The target is a bacterial EndoU nuclease domain-containing protein from Streptococcus.

Target sequence: MNEVTNNYSLSSRALEHVFLGEISRAGSPKGYHCNRNLGDENAEVLPDTKAIISGNIFEYMVRSKNTHILKESNRGYSTFFPETWSRQQVLDMIEHSCRLVDPTSGVYICNNILVKIVERNGNIITFYPVRE

Starting nanobody, numbered sequentially along the chain: EVQLVESGGGVVQPGGSLRLSCVASRIISSSNPMAWYRQTPGNQRDWLATIVKGDKTIYADSVKGRFTVSRDNAKNTVYLQMNSLRPEDTALYYCRDQRRGYWGQGTLVTVSS

The predicted pose of the binder on its target:
């Protein structure tokens, strides 16, 4: 049973934000939480900045792929789903395998990792892993 | 309410190509995300590709570089061009209005010698 897709619709913003990263009007990247480097991304990680969040969940600094402008929020960092997970596995998890843990903060447990899911007006606008 | 009808499925050899179409019964906003999924017996539907506002496209790892989603808003049609097909691509293929949750009926693709 999946509590997320029974109550919320997945928006185009969420897919772009998580899988590709969004580029702000100022040129800085937002989001980017699934690092598959398939060639269609707007953002990229700085590999030398890798740090452990929890288990197989990591964070990296993120920059715009084309301009190298750094992410401005969260000290320049994004948290990432496990690097062995495909985009399909991440999306399948969100659509099928999440259970609400903390309704106040919007944190779910999904395939044994904690995921923050942000919604607006019934639409998921982003999701990303968080520390335990 | 929107009805979605997929077509273009069939039997092809490995390495072959097919183009699937999904026609909507009503005009769908060009900002509305439309997606393709597939399903094998006994399994959940697997997401493959989404086309979003501005015709930006997002693909699952397994199909990136082989499949291309596009749309023609004047015809209310979304396409999936499938190249370099493999036996593992054999499935029932569904079009989905990802914003509103509507599904098509599916079109069968069989990849076999």
């Amino acid at each position: 049973m999946n509590e997320v897709t029974n109550n919320y619709s997945l928006s185009s913003r969420a897919l772009e934000h998580v899988f590709l990263g969004e580029i702000s009007r100022a040129g800085s990247p937002k989001g980017y939480h699934c690092n598959r480097n398939l060639g269609d991304e707007n953002a990229e990680v700085l590999p030398d900045t890798k740090a452990i969040i929890s288990g197989n969940i990591f964070e990296y600094m993120v920059r715009s792929k084309n301009t190298h402008i750094l992410k401005e929020s969260n000290r320049g960092y994004s948290t990432f789903f496990p690097e062995t997970w495909s985009r399909q596995q991440v999306l399948d998890m969100i659509e099928h395998s999440c259970r609400l843990v903390d309704p106040t903060s919007g944190v779910y447990i999904c395939n044994n990792i904690l995921v923050k899911i942000v919604e607006r007006n019934g639409n998921i606008i982003t999701f990303y892993p968080v520390r335990e | 309410e929107v009805q979605l009808v997929e077509s273009g499925g069939g039997v092809v050899q490995p390495g072959g190509s097919l183009r699937l179409s999904c026609v909507a019964s009503r005009i769908i906003s060009s900002s509305n995300p439309m997606a393709w999924y597939r399903q094998t017996p006994g399994n959940q539907r697997d997401w493959l590709a989404t086309i979003v506002k501005g015709d930006k496209t997002i693909y699952a790892d397994s199909v990136k570089g082989r499949f291309t989603v596009s749309r023609d808003n004047a015809k209310n049609t979304v396409y999936l061009q499938m190249n370099s097909l493999r036996p593992e691509d054999t499935a029932l293929y569904y079009c989905r209005d990802q914003r509103r949750g509507y599904w098509g009926q599916g079109t069968l693709v069989t990849v076999s010698s």

All structures and binding effects described here were predicted by computation, and none was measured.

## Step 1: Y59F

The binder's Y59, in CDR2, made a backbone hydrogen bond to target R87. Removing its hydroxyl with Y59F was predicted to boost binding, and this design became the template. F59 kept the backbone bond, so its own contacts did not explain the gain. Shifts elsewhere may have contributed, including new hydrogen bonds from the binder's K53 backbone to target S12 and from binder R99 to target N123.

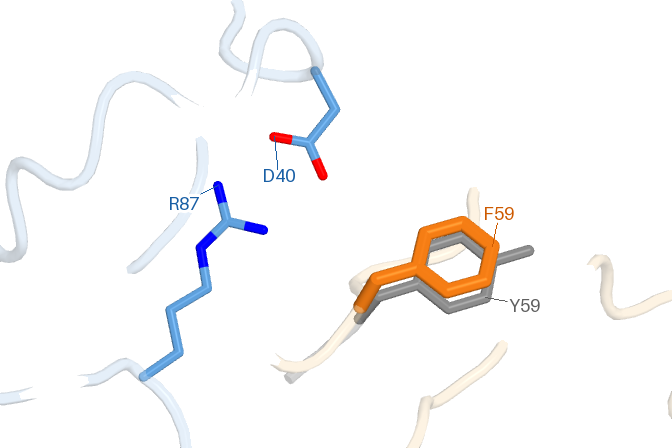
Y59F, with the old side chain in gray, the new one in orange, and target D40 and R87 in blue. Only one of the repeated predictions is pictured each time, with dashes for its possible hydrogen bonds; the description keeps to bonds found in a majority of the models.

## Step 2: K56R and I58Y

In CDR2, K56 formed a salt bridge with target E16, and I58 lay against target L15, F19, L20 and R87. With K56R and I58Y, computed binding went down, so neither was kept. The nanobody took a different pose, with R56 paired to target D48 and Y58 against target L46. The bulkier tyrosine may have fitted the original hydrophobic patch poorly.

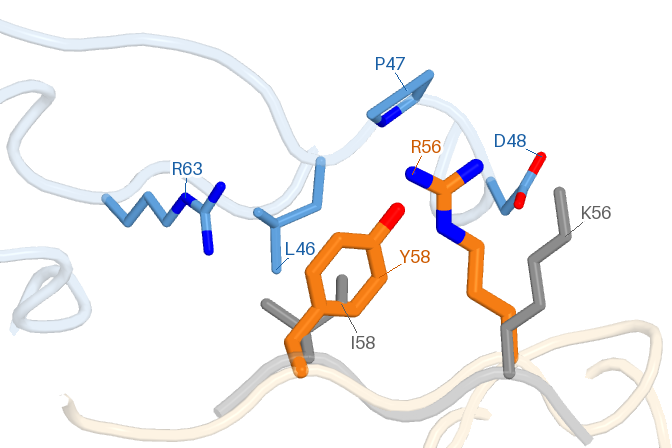
K56R and I58Y near target L46, P47, D48 and R63, with the old binder laid onto the new pose.

## Step 3: I58L and F59Y

I58L reshaped the side chain resting on target L15, F19, L20 and R87, while F59Y restored tyrosine at the position bonded to R87. Computed binding fell sharply, and the template stayed. L58 still touched L15 and F19 but lost L20 and R87; Y59 kept the backbone bond. Leucine's branching may cover this patch less well, although the pair also undid the gain from step 1.

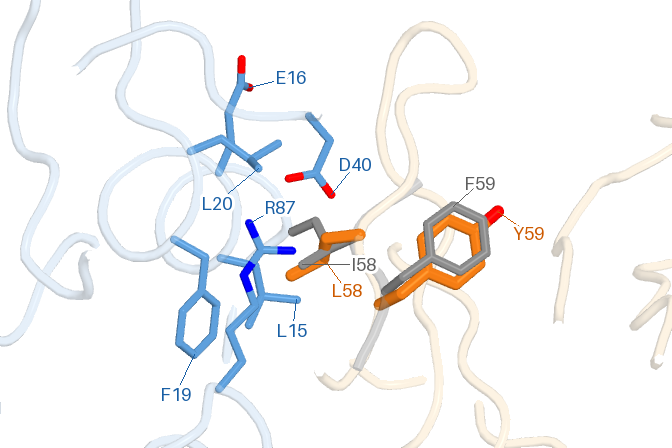
I58L and F59Y with target L15, F19, L20 and R87.

## Step 4: K56R

K56R alone replaced the lysine paired with target E16. It was predicted to diminish binding and was dropped. R56 touched target L20 and hydrogen-bonded to target N42 and the D40 backbone, but the salt bridge was gone. The longer side chain apparently carried its charge away from E16, and the new contacts did not compensate.

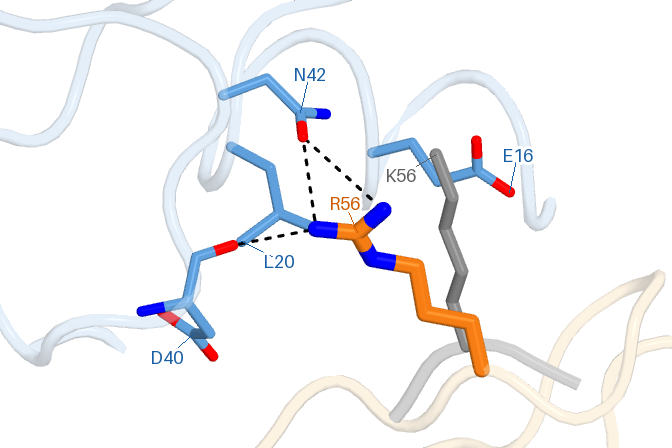
K56R among target E16, L20, D40 and N42.

## Step 5: P33A and Q98Y

P33 in CDR1 rested on target S11 and S12, and Q98 in CDR3 only grazed target L10, L15, L91 and E95. P33A with Q98Y left computed binding about level, and the template was retained. Y98 settled against target S12 and L15, while A33 hardly reached S12. The ring's added packing may have offset the loss of the proline's.

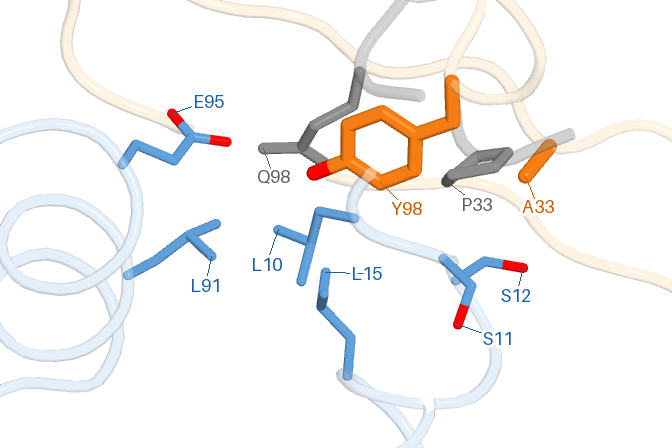
P33A and Q98Y beside target L10, S11, S12 and L15.

## Step 6: N32I and K56P

N32I changed a CDR1 residue that brushed target S12, and K56P removed the lysine paired with target E16. Computed binding dropped steeply, and both were discarded. The variant could not be placed reliably on the target. Proline cannot form a salt bridge and may have distorted CDR2, but its effect was not separated from that of N32I.

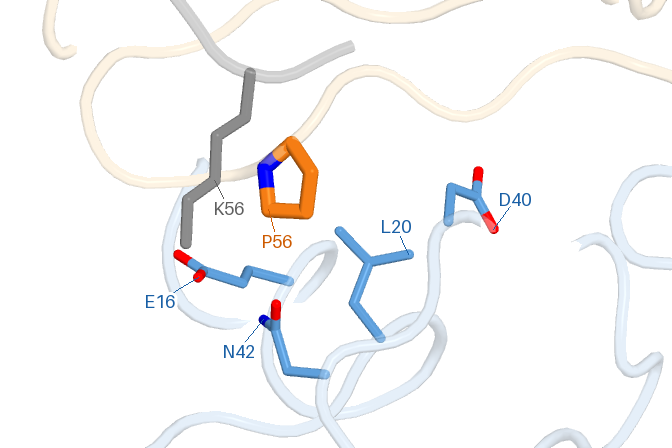
K56P laid onto the template's pose, near target E16, L20, D40 and N42.

## Step 7: V52I and F59Y

V52I enlarged a CDR2 residue touching target S12 and L15, and F59Y returned a hydroxyl to the residue bonded to target R87. Predicted binding hardly moved, so the template stood. I52 contacted target S12 and E16, and Y59 kept the backbone bond. Since phenylalanine had outperformed tyrosine in step 1, the isoleucine may have made up for the reversion.

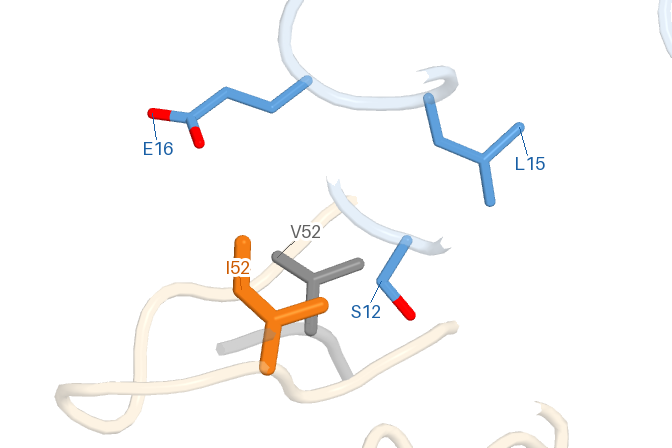
V52I next to target S12, L15 and E16.

## Step 8: K53N and F59D

K53N and F59D replaced CDR2 residues that bonded through their backbones to target S12 and R87, respectively. Computed binding stayed about the same, and neither was adopted. N53 only skimmed target S12 and R13, while D59 kept its bond despite lying near the like charge of target D40. The aromatic ring at 59 therefore seemed dispensable.

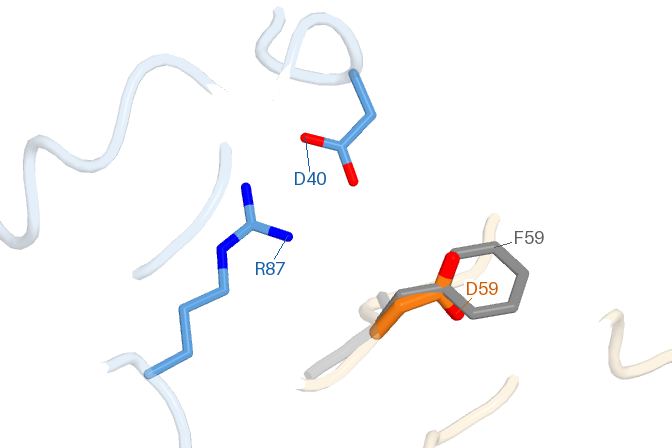
F59D with target D40 and R87.

## Step 9: S31Y and T50F

S31 in CDR1 made a backbone hydrogen bond to target S12, and T50 in CDR2 touched target L15. Introducing S31Y and T50F had little effect on computed binding, leaving the template in place. Y31 preserved the bond, and F50 reached target L91 as well as L15. Both positions appeared to have room for a ring, though the extra packing brought no net benefit.

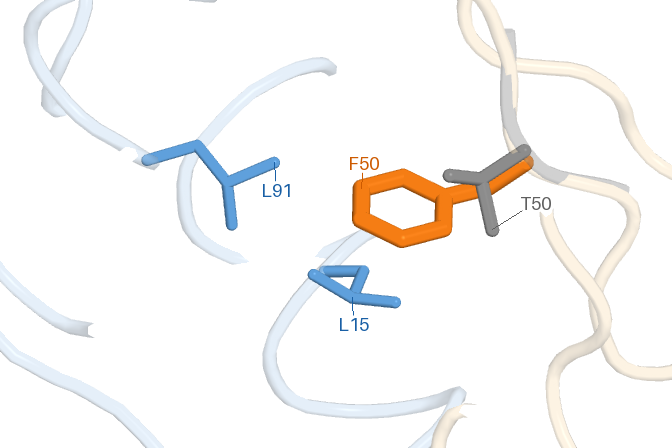
T50F beside target L15 and L91.

## Step 10: K53M and F59R

K53M and F59R again changed the residues whose backbones bonded to target S12 and R87. Computed binding went up, and the design with both mutations became the template. R59 kept the R87 bond and also lay against target L38, hydrogen-bonding to its backbone. M53 scarcely touched S12, but binder S30 and S31 gained backbone bonds to it. Arginine's long reach and hydrogen-bond donors plausibly helped, although neither mutation was tested alone.

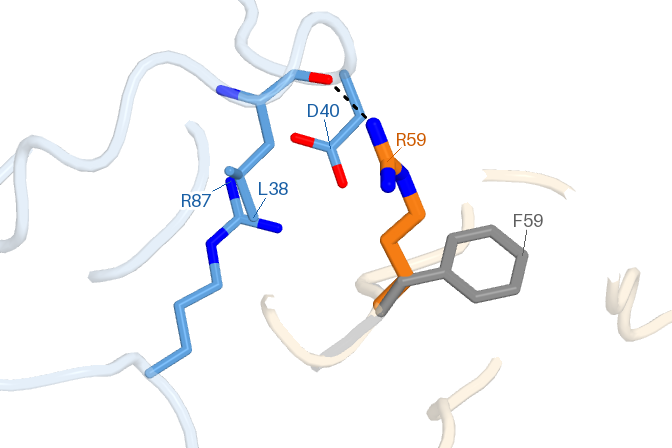
F59R with target L38, D40 and R87.

## Step 11: P33V and M53Q

Binder P33 now sat against target S11, S12 and L15, while M53 made only glancing contact with S12. P33V with M53Q was predicted to diminish binding greatly and was not kept. V33 touched only S12. Q53 gained a backbone bond to that serine, but binder S30 and S31 lost theirs. Proline may have helped hold CDR1 in shape in this template, even though alanine was tolerated alongside Q98Y earlier.

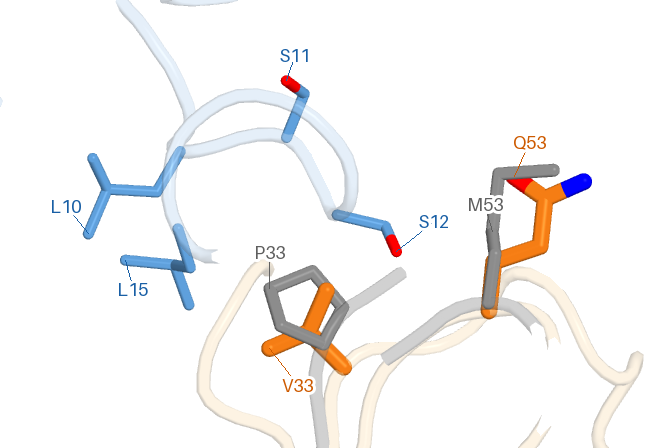
P33V and M53Q near target L10, S11, S12 and L15.

## Step 12: M53S and R59Y

M53S shortened the residue grazing target S12, and R59Y replaced the arginine engaging target L38 and R87. Computed binding went far down, and the template was unchanged. S53 had no stable contact, Y59 kept only the R87 bond, and CDR1 lost its backbone bonds to S12. Losing these contacts, most of them acquired in step 10, probably contributed.

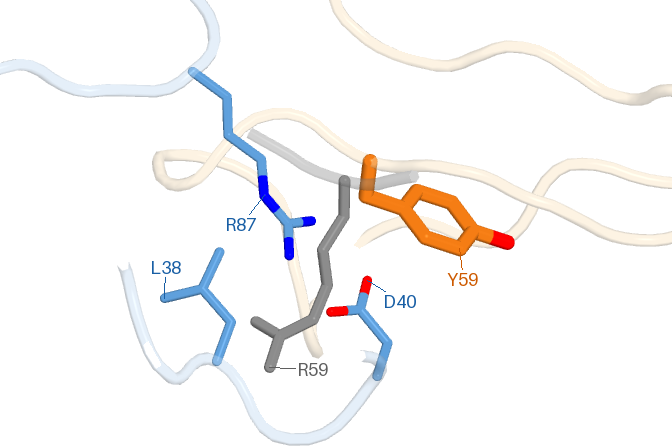
R59Y beside target L38, D40 and R87.

## Step 13: R59M and R99W

Binder R59 held target L38 and R87, while R99 in CDR3 lay along target S9 and L10 and hydrogen-bonded to target N123. R59M with R99W caused a large fall in computed binding and was rejected. No dependable pose emerged. Trading two charged hydrogen-bond donors for largely nonpolar side chains may have loosened two parts of the interface at once.

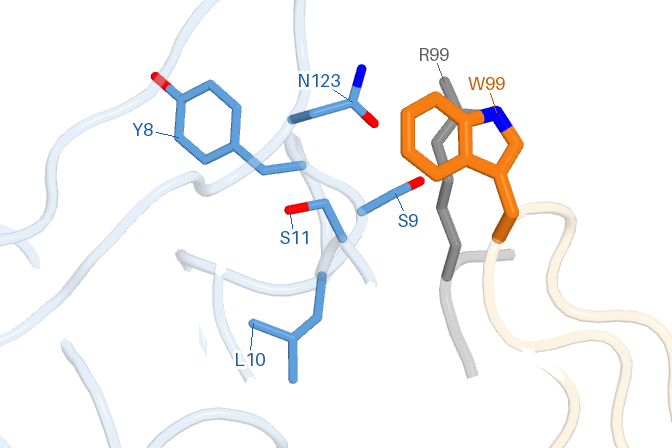
R99W with target Y8, S9, L10, S11 and N123.

## Step 14: K56N and R59Y

K56N altered the lysine paired with target E16, and R59Y the arginine bonded to target L38 and R87. Together they were predicted to diminish binding severely, so the template stayed. The pose was too uncertain to assign contacts. A likely cause is that asparagine lacks lysine's charge and reach, while tyrosine had already missed L38 in step 12.

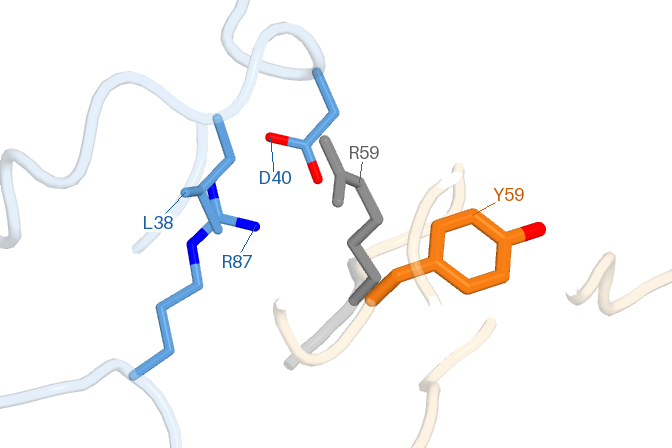
R59Y laid onto the template's pose, near target L38, D40 and R87.

## Step 15: R96N

R96 in CDR3 formed a salt bridge with target E95. On its own, R96N sent computed binding down sharply and was dropped. N96 made no lasting target contact, two CDR1 backbone bonds to target S12 disappeared, and binder R99 left target S9. The charge pair may therefore also help seat the surrounding loops.

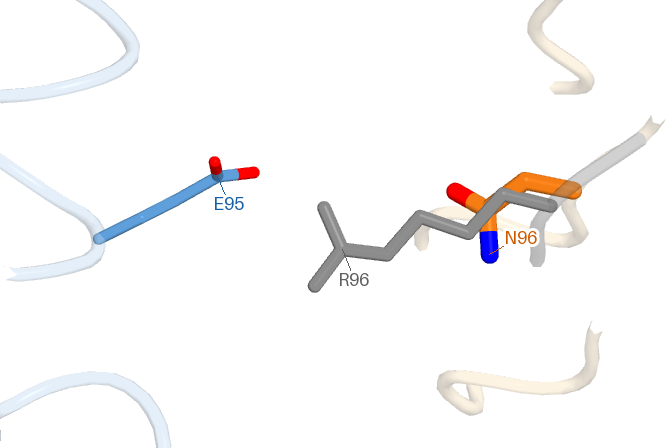
R96N and target E95.

## Step 16: R99I

R99I replaced the arginine that contacted target S9, L10 and N123. The predicted loss of binding was large, and the template kept R99. The variant had no reliable placement. A short, branched hydrocarbon cannot hydrogen-bond to N123 and probably could not stretch along the S9 and L10 loop as arginine did.

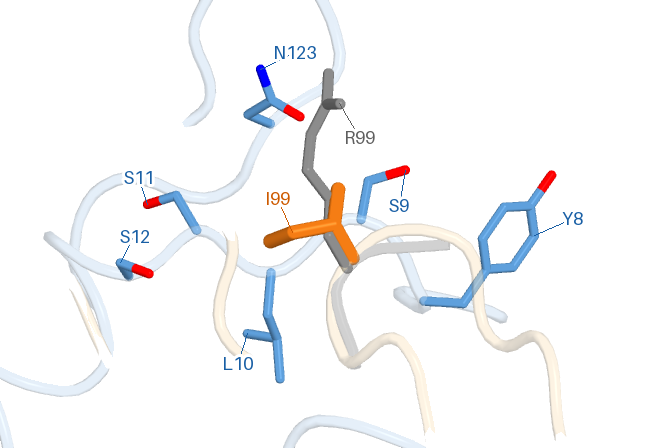
R99I laid onto the template's pose, beside target S9, L10 and N123.

## Step 17: Q98I

Binder Q98 had only light contact with target L10, L15, L91 and E95. With Q98I, computed binding went down steeply, and the mutation was discarded. I98 pressed against L10, while binder R99 lost its own contact there. The branched side chain may have displaced its neighbor, though such modest changes did not fully explain so large a drop.

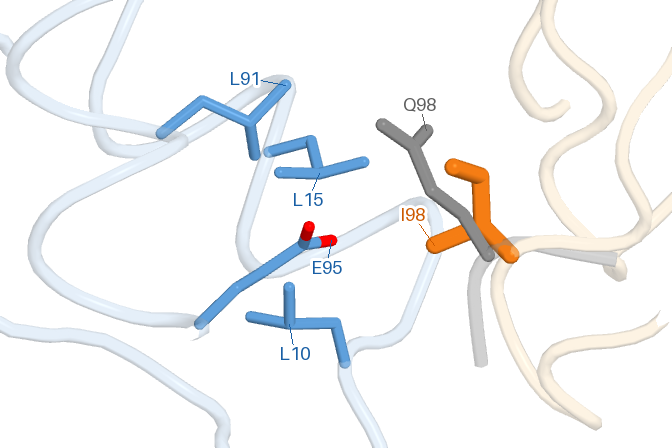
Q98I among target L10, L15, L91 and E95.

## Step 18: N32S and R59S

N32S trimmed a residue that brushed target S12, and R59S shortened the one engaging target L38 and R87. The pair was predicted to diminish binding strongly and was not carried forward. S32 had no steady contact, S59 retained only the R87 bond, and CDR1 lost two backbone bonds to S12. Serine was presumably too short to reach L38, but N32S may share the responsibility.

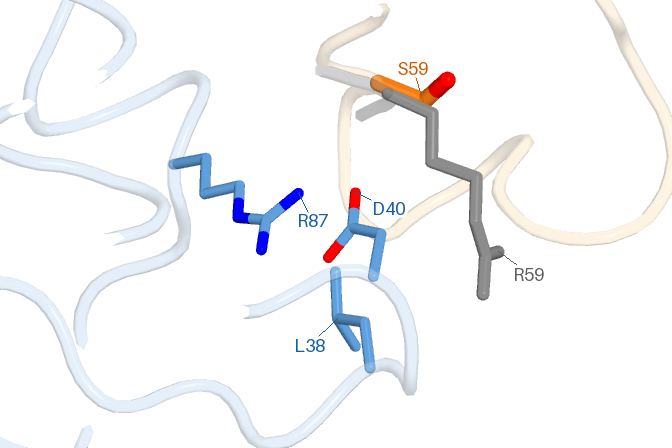
R59S with target L38, D40 and R87.

## The final design and what the target favors

The best design was the template from step 10, which differed from the start by K53M and Y59R. Its computed binding was far above that of the starting nanobody, and its interface was predicted with confidence.

Final sequence: EVQLVESGGGVVQPGGSLRLSCVASRIISSSNPMAWYRQTPGNQRDWLATIVMGDKTIRADSVKGRFTVSRDNAKNTVYLQMNSLRPEDTALYYCRDQRRGYWGQGTLVTVSS

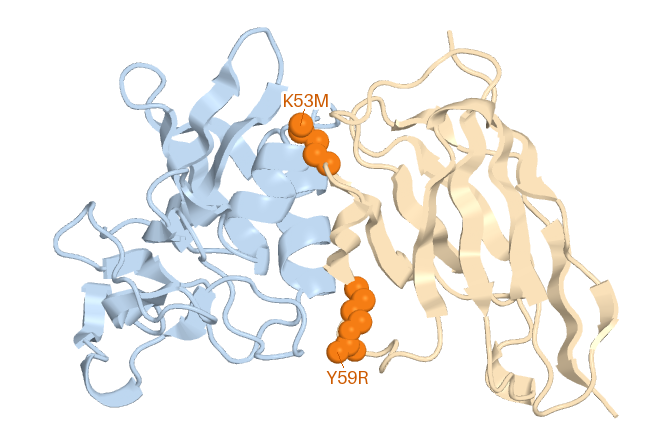
The final complex, with the target in pale blue, the binder in pale orange, and the changed side chains M53 and R59 as orange spheres.

The predictions favored long, positively charged binder side chains at particular sites. Single mutations supported R96 opposite target E95, R99 along target S9, L10 and N123, and K56 opposite target E16, where even arginine fell short. R59, reaching the backbone of target L38, was favored in combination with M53.

Binder I58 covered the hydrophobic patch of target L15, F19 and L20, while P33 and the backbones of S30 and S31 closed around target S12. In the framework, W47 lay against target R87, Q88 and L91, and D61 paired with target R36, though neither was varied.

The predictions argued against neutralizing or shortening the four basic residues and against isoleucine at 98. Designs replacing I58, or putting valine at 33, also fared poorly, always alongside a second mutation. Added aromatic rings at 31, 50 and 98 brought no net gain in the pairs tried, so the modelled target favored well-placed charges and hydrogen bonds over extra bulk.